# Fitting an antibody to a polar helix on a DUF5659 protein

How does an antibody grip a surface where small hydrophobic patches sit among charges and amides? Covering the patches means displacing water from their polar neighbors, which then need new partners. A short helix and its adjoining loop pose this problem on our target, a bacterial DUF5659 domain-containing protein.

Target sequence: MNSSDNVQRNYETTDLTLASFLRCRDLQIADIKRQNGRTVFVFGDSPQLRQAVIDYANDAEVCVRSFCATMRDLKAITR

Starting antibody Fv: VH: QVQLQQSGPELVRPGASVKISCKASGYTFTTKLMNWVKQRPGQGLEWIGWILPLDGYIKYNEKFKGKATLTVDKSSSTAFMQLSSLTSEDSAVYFCATSRYRALSYWGQGTTVTVSS VL: DIVMTQAAFSNPVTLGTSASISCRSSKSLNSSNGYTNLYWYLQRPGQSPQLLIYRVSNRFSGVPDRFSGSGSGTDFALRISRVEAEDVGVYYCGQVLDNIFTFGTGTKLELK

Computed backbone of the complex, before any changes:
């Protein structure tokens, strides 16, 4: 049974590059967890997230300095 | 060199199913869309759908929902399309194509499917 | 649903002269993001299609500069200067909107 407007599924990835791109698109990390020895980045699944993943697969552009800074920050969190 | 190598021709009976493959090399398979396109003899091109191997997300042309099923095997860098409940209208050449610039940039050689009784 | 329309045949051309192939969409392909995702493909006899032009006017890698694209909104054209024998085939325009691809009906280029 689904409620009409509050069920939010998660999108999970271990891909640091993808996670950094999603952050540059202002998609927020909902959680960071450890699974099978790897860091898993958790985002709320949304139409905006789905389109951002598709854009990533279509060679989308991103501000390089922002991307590099974001990736350094995420990598530091993964330890 | 991006290369898309498709499986060989198929001769099948009406009502059966067929699964054709497209093996990719020369690029990062998981992060590019894999598209499928139909061309009946003497006819134009018809987009069937795409799959993103990274997470398995699929977009279908509505006309092909229920007819085509797209899957991938990431470990072998291979995409698959299954066509079900075959009729003579499904006799065609089927292409796989990967995208760049949102265009269908690199194409397989085509797989001929012939549906005959 | 977007319909892409092309004439089935170009006027036959003499080697070394110019050809022009038109494509019309049922709906404007202009986008608020500044990109117009209109493409041109060539299918030579017995071969797979190949990408020639992306985003209206950009030549894909390896495509000779005698191919050029133009247009906006609903009307687009591919020009081929100095037509060569290898240019014979069917030319398809294509578009993508909302991650859905649509092809034109195809225009056959013929030599006189």
């Amino acid at each position: 049974m689904n409620s009409s407007d509050n069920v939010q599924r998660n999108y999970e990835t271990t891909d640091l590059t993808l996670a950094s791109f999603l952050r540059c698109r202002d998609l927020q990390i909902a959680d960071i967890k450890r699974q099978n020895g790897r860091t898993v980045f958790v985002f709320g699944d949304s139409p905006q997230l789905r389109q951002a993943v598709i854009d990533y697969a279509n060679d989308a552009e991103v501000c390089v300095r922002s991307f590099c800074a974001t990736m350094r920050d995420l990598k530091a969190i993964t330890r | 060199q991006v290369q898309l190598q498709q499986s060989g021709p198929e001769l099948v009976r009406p009502g059966a199913s067929v699964k054709i493959s497209c093996k990719a090399s020369g690029y990062t398979f998981t992060t590019k869309l894999m598209n499928w396109v139909k061309q009946r003899p003497g006819q134009g091109l018809e987009w069937i759908g795409w799959i993103l191997p990274l997470d398995g997300y699929i977009k279908y042309n509505e006309k092909f929902k229920g007819k085509a099923t797209l899957t991938v095997d990431k470990s072998s860098s291979t995409a698959f399309m299954q066509l079900s409940s075959l009729t003579s209208e499904d006799s065609a050449v089927y292409f796989c194509a990967t995208s760049r610039y949102r265009a269908l940039s690199y194409w397989g050689q085509g797989t001929t499917v012939t549906v005959s009784s | 649903d977007i319909v892409m329309t092309q004439a089935a045949f170009s006027n036959p051309v003499t080697l070394g002269t110019s050809a022009s192939i038109s494509c019309r969409s049922s709906k404007s392909l202009n986008s608020s993001n500044g990109y117009t995702n209109l493409y041109w493909y060539l299918q030579r006899p017995g071969q797979s299609p190949q990408l020639l032009i992306y985003r209206v006017s950009n030549r894909f890698s390896g495509v000779p500069d005698r191919f050029s694209g133009s247009g906006s909104g609903t009307d687009f054209a591919l020009r081929i200067s100095r037509v060569e024998a290898e240019d014979v085939g069917v030319y398809y325009c294509g578009q993508v909107l909302d991650n859905i691809f649509t092809f034109g009906t195809g225009t056959k280029l013929e030599l006189k």

Numbering is sequential along each chain. Every structure here, and every gain, loss or tie, is a computational estimate rather than a measurement.

The site comprises the target's helical stretch from R50 to N58, the loop from D59 to E61, and Y11 on a nearby strand. Each trial modifies the baseline, the best design up to that point.

## 1. Heavy-chain Y57->D/S99->D/R102->K

Predicted affinity is far lower. In the baseline, heavy-chain Y57 rests against target R50, heavy-chain S99 hydrogen-bonds to target N58, and heavy-chain R102 forms a salt bridge with target D55. The variant cannot be placed reliably, so its contacts are unknown. Lysine keeps the positive charge, but two new carboxylates may be unwelcome near an acidic surface.

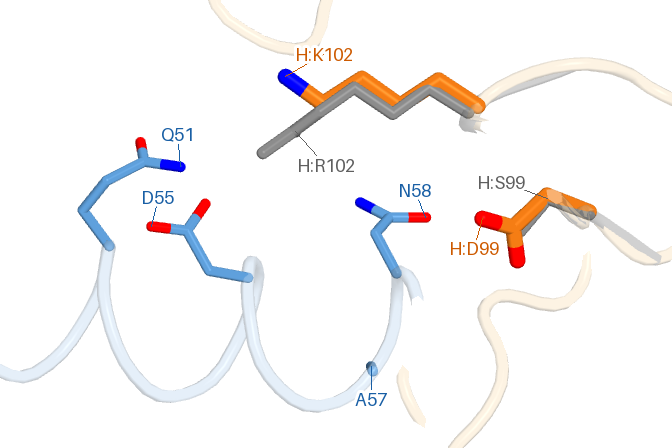
Heavy-chain R102->K/S99->D laid onto the earlier pose near target Q51, D55, A57 and N58, with old side chains gray, new ones orange and target residues blue. These views use one predicted model apiece and draw its polar contacts as dashes; only those that persist from model to model count as bonds in the text.

## 2. Heavy-chain S99->D/Y101->P

This pair also scores far below the baseline, with no dependable binding geometry. Aspartate again replaces the serine bonded to target N58, while proline replaces a tyrosine that only grazes target D59. Burying a charge or constraining the CDR-H3 backbone could each be costly.

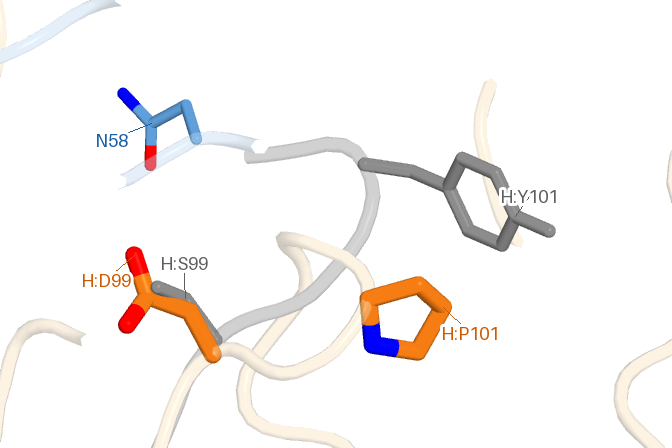
Heavy-chain S99->D/Y101->P beside target N58.

## 3. Heavy-chain L54->Q/D55->N

The predicted effect is negative. Heavy-chain L54 only skims the target, whereas heavy-chain D55 hydrogen-bonds to target Y11 and pairs with target R50. Asparagine cannot form that salt bridge, and glutamine brings polarity near target L18 and V53, but the variant's placement is too uncertain to show whether either matters.

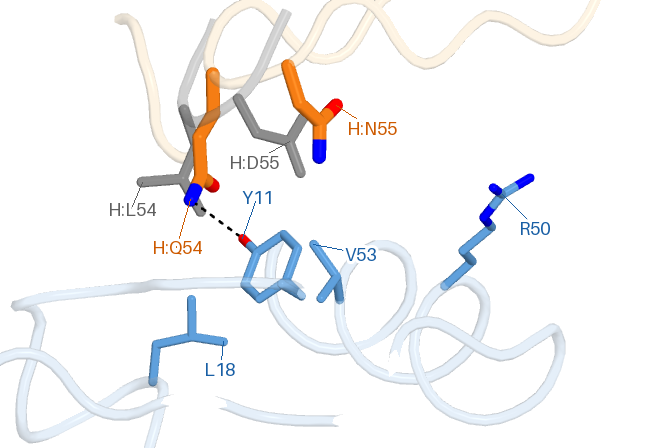
Heavy-chain L54->Q/D55->N with target Y11, L18, R50 and V53.

## 4. Heavy-chain L52->E/R102->L

The modelled interface deteriorates sharply, leaving no trustworthy pose. Glutamate puts a charge where heavy-chain L52 covered the methyl group of target A57. Leucine at heavy-chain 102 offers no polar partner for target D55 or N58. Both look like chemical mismatches, though their costs cannot be separated.

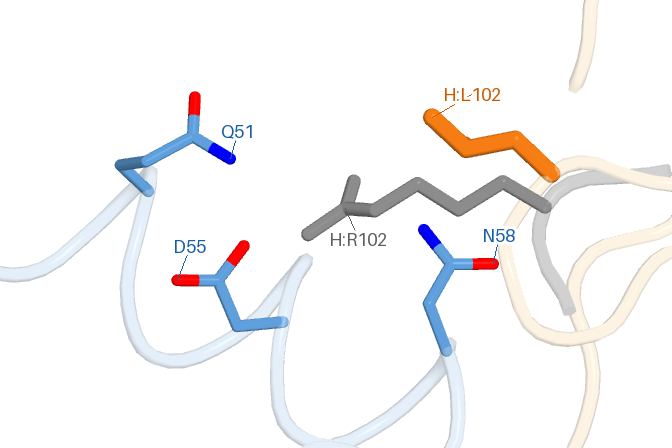
Heavy-chain R102->L laid onto the earlier pose near target Q51, D55 and N58.

## 5. Heavy-chain T31->W/L54->M

Predicted affinity is essentially unchanged. Heavy-chain T31 sits against target Y56, but the much larger tryptophan only brushes it. Methionine remains as peripheral as the leucine it replaces, and heavy-chain D55 loses its packing against target Y11. The added bulk apparently finds nothing to fill.

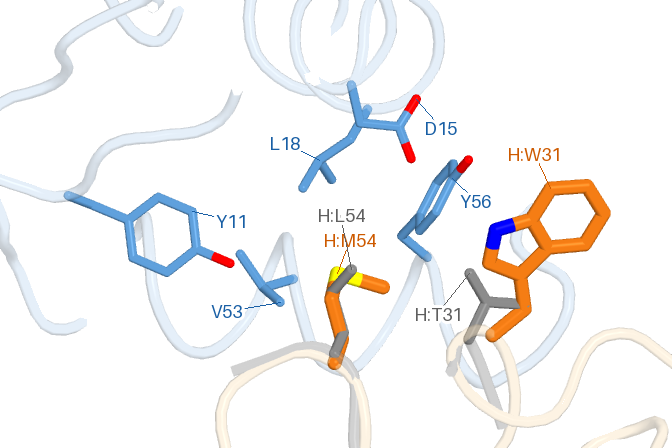
Heavy-chain T31->W/L54->M with target Y11, D15, L18, V53 and Y56.

## 6. Heavy-chain T31->V and light-chain N99->S

The variant scores below the baseline. Light-chain N99 hydrogen-bonds to target Q51 and lies against I54; the shorter serine hardly reaches either. The valine loosens contact with target Y56. Some contacts form elsewhere, but heavy-chain K32 loses its salt bridge to target D59 and heavy-chain D55 its hold on target Y11, suggesting a wider shift in fit.

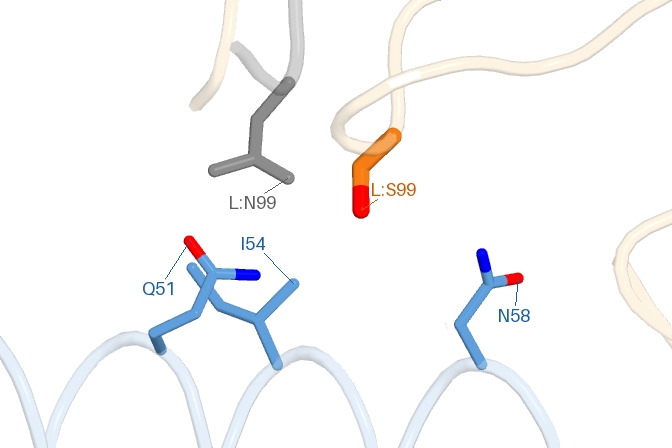
Light-chain N99->S with target Q51, I54 and N58.

## 7. Heavy-chain Y57->H and light-chain Y35->V/N99->D

Here predicted affinity is much lower, and no reliable pose emerges. Histidine offers less ring surface to target R50, and valine removes a tyrosine that grazed target E61. Aspartate matches light-chain N99 in size but lacks its hydrogen-bond donor, which may matter opposite target Q51.

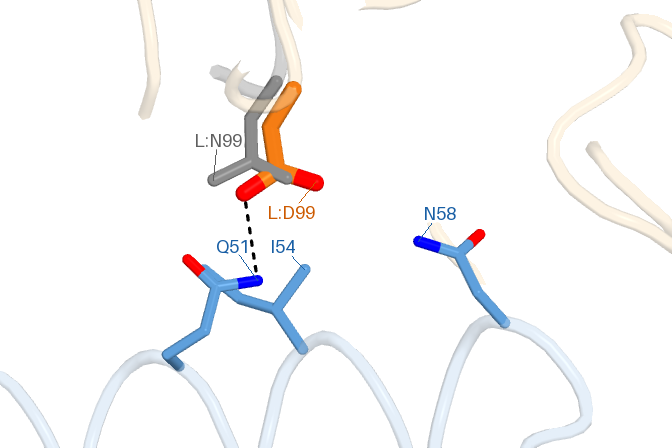
Light-chain N99->D with target Q51, I54 and N58.

## 8. Heavy-chain Y57->W/R102->Y

The modelled interface improves. Where the old tyrosine leaned on target R50, heavy-chain W57 spreads across target Y11, R50, V53 and I54. Heavy-chain Y102 gives up arginine's salt bridge but hydrogen-bonds to target Q51, D55 and N58 while lying along I54, D55 and N58.

Heavy-chain Y101 also gains a backbone hydrogen bond to target N58, although packing against target Y56 and A57 loosens. Both new rings combine a broad face with a polar group, which plausibly suits this mixed surface. The pair enters the baseline together.

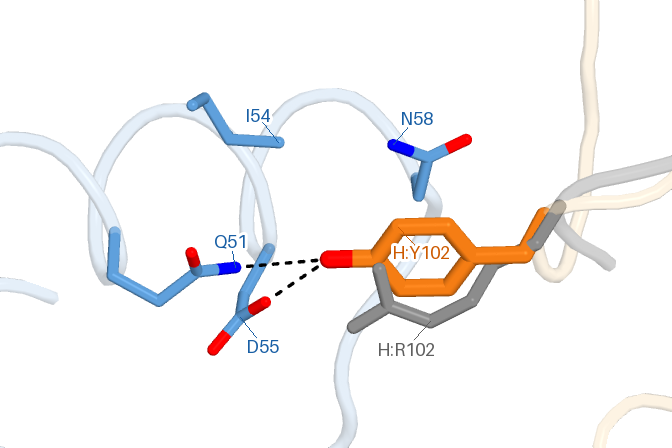
Heavy-chain R102->Y with target Q51, I54, D55 and N58.

## 9. Heavy-chain T31->L/L33->F/R100->P

The predicted effect is strongly negative. Heavy-chain T31 and L33 make only glancing contact in this baseline, but heavy-chain R100 forms a salt bridge with target D59. Proline removes that charge and restricts the loop, and phenylalanine may crowd the helix. Without a credible pose, both explanations remain conjecture.

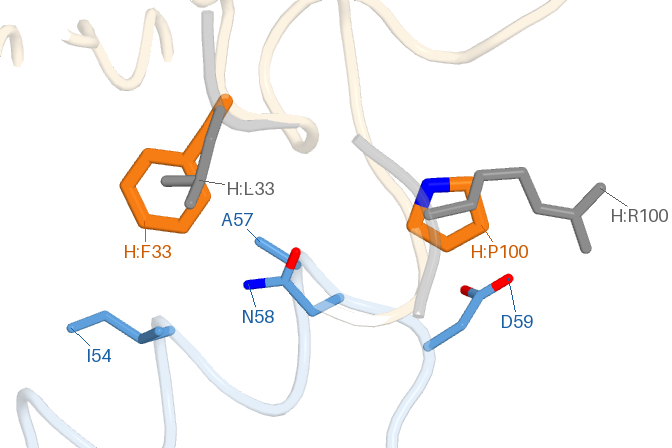
Heavy-chain R100->P/L33->F with target I54, A57, N58 and D59.

## 10. Heavy-chain L33->Y/Y101->N

This variant scores far below the baseline and cannot be positioned with confidence. A ring again replaces heavy-chain L33 near target I54 and N58, where space may be limited. Asparagine could in principle keep heavy-chain Y101's backbone bond to target N58, but has no ring to lay against target D59.

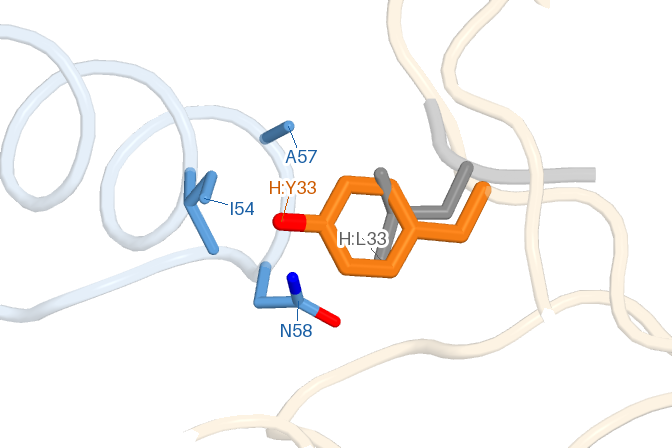
Heavy-chain L33->Y with target I54, A57 and N58.

## 11. Heavy-chain L52->G/Y102->L

Predicted affinity falls steeply, and the binding geometry is unresolved. Leucine cannot supply the side-chain hydrogen bonds that heavy-chain Y102 makes to target Q51 and D55. Glycine removes only light contact with target V53 and A57, but might also loosen CDR-H2.

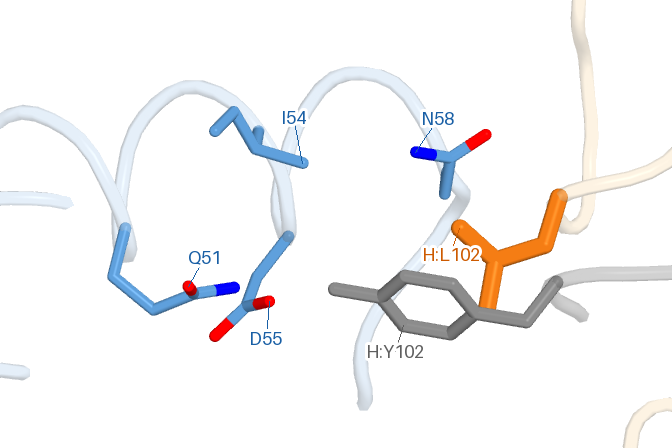
Heavy-chain Y102->L with target Q51, I54, D55 and N58.

## 12. Heavy-chain W50->V/W57->V

The modelled interface deteriorates. Heavy-chain V50 scarcely reaches target I54, which tryptophan covered. Heavy-chain V57 still meets target R50, V53 and I54 but loses Y11. Heavy-chain L33 gains packing, yet heavy-chain K32 loses its salt bridge and heavy-chain Y102 lets go of target Q51 and I54. Hydrophobicity without the tryptophans' reach seems insufficient.

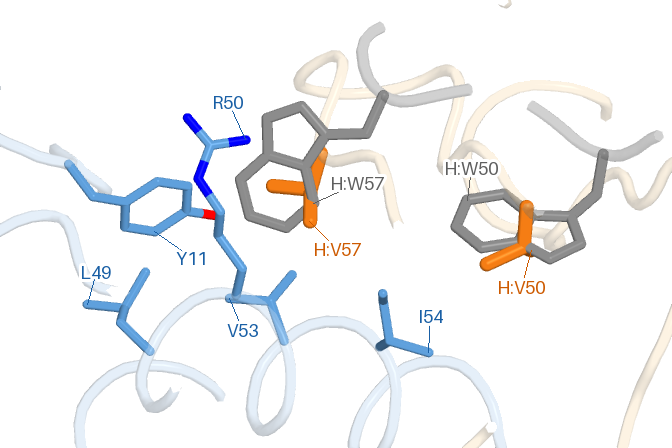
Heavy-chain W50->V/W57->V with target Y11, L49, R50, V53 and I54.

## 13. Heavy-chain D55->H/S99->V

Predicted affinity is higher. Histidine preserves aspartate's hydrogen bond and packing with target Y11, while valine trades serine's hydrogen bond to target N58 for close packing. Heavy-chain L33 now settles against target A57 and N58 and forms a backbone hydrogen bond with A57.

In exchange, heavy-chain Y101 loses its hold on target N58 and D59, and heavy-chain Y102 its bond to target Q51. A snugger fit at the end of the helix may outweigh those losses. Both substitutions carry forward.

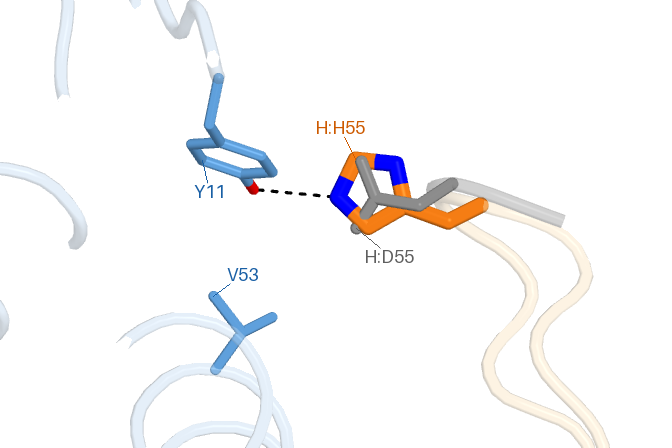
Heavy-chain D55->H with target Y11 and V53.

## 14. Light-chain Y35->N/R55->N

The pair scores level with the baseline, which stays in place. Light-chain Y35 hydrogen-bonds to target E61, and light-chain R55 forms a salt bridge with it. The asparagines keep neither interaction. Perhaps water competes well enough for this loop glutamate that the bonds add little.

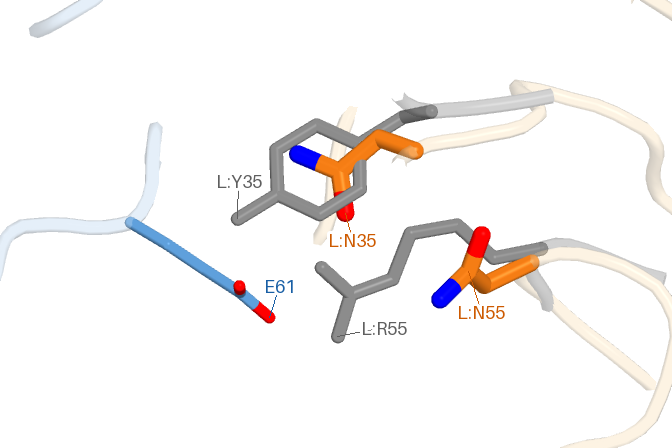
Light-chain Y35->N/R55->N beside target E61.

## 15. Heavy-chain L52->H and light-chain Y35->N/N37->S

The predicted effect is positive, and all three substitutions are kept. Histidine touches target A57 more lightly than leucine did, light-chain N35 again gives up the hydrogen bond to target E61, and light-chain position 37 has no persistent target contact before or after. These contacts do not explain the gain.

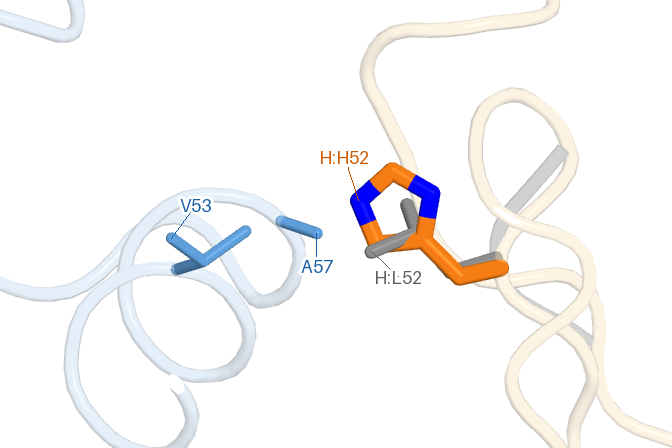
Heavy-chain L52->H with target V53 and A57.

## What this target wants from a binder

The best design comes from trial 15. It has a confidently modelled interface and much higher predicted affinity than the start, carrying heavy-chain L52->H/D55->H/Y57->W/S99->V/R102->Y and light-chain Y35->N/N37->S.

Final sequence: VH: QVQLQQSGPELVRPGASVKISCKASGYTFTTKLMNWVKQRPGQGLEWIGWIHPLHGWIKYNEKFKGKATLTVDKSSSTAFMQLSSLTSEDSAVYFCATVRYYALSYWGQGTTVTVSS VL: DIVMTQAAFSNPVTLGTSASISCRSSKSLNSSNGNTSLYWYLQRPGQSPQLLIYRVSNRFSGVPDRFSGSGSGTDFALRISRVEAEDVGVYYCGQVLDNIFTFGTGTKLELK

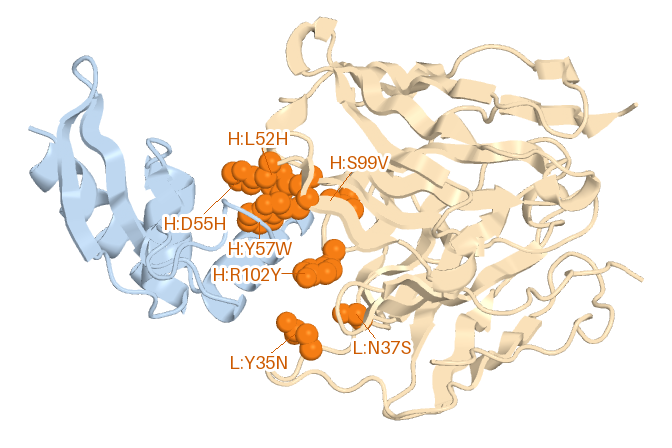
The final complex, with the target pale blue, the binder pale orange and side chains that differ from the start as orange spheres.

Because substitutions were tested in groups, individual preferences are inferences. The predictions favor broad aromatics along the helix: heavy-chain W50 on target I54, heavy-chain W57 bridging to target Y11, and heavy-chain Y102 providing both packing and hydrogen bonds at target D55 and N58.

Around target A57 and N58, they favor modest aliphatic side chains, heavy-chain L33 and V99, alongside backbone hydrogen bonds. Polar partners complete the fit: heavy-chain H55 for target Y11 and light-chain N99 for target Q51. Light-chain R55 still pairs with target E61, though that contact appears dispensable.

The predictions disfavor combinations that add carboxylates near the helix, put proline in CDR-H3, place a ring at heavy-chain 33, shrink the tryptophans, or leave heavy-chain 102 with a purely hydrophobic side chain.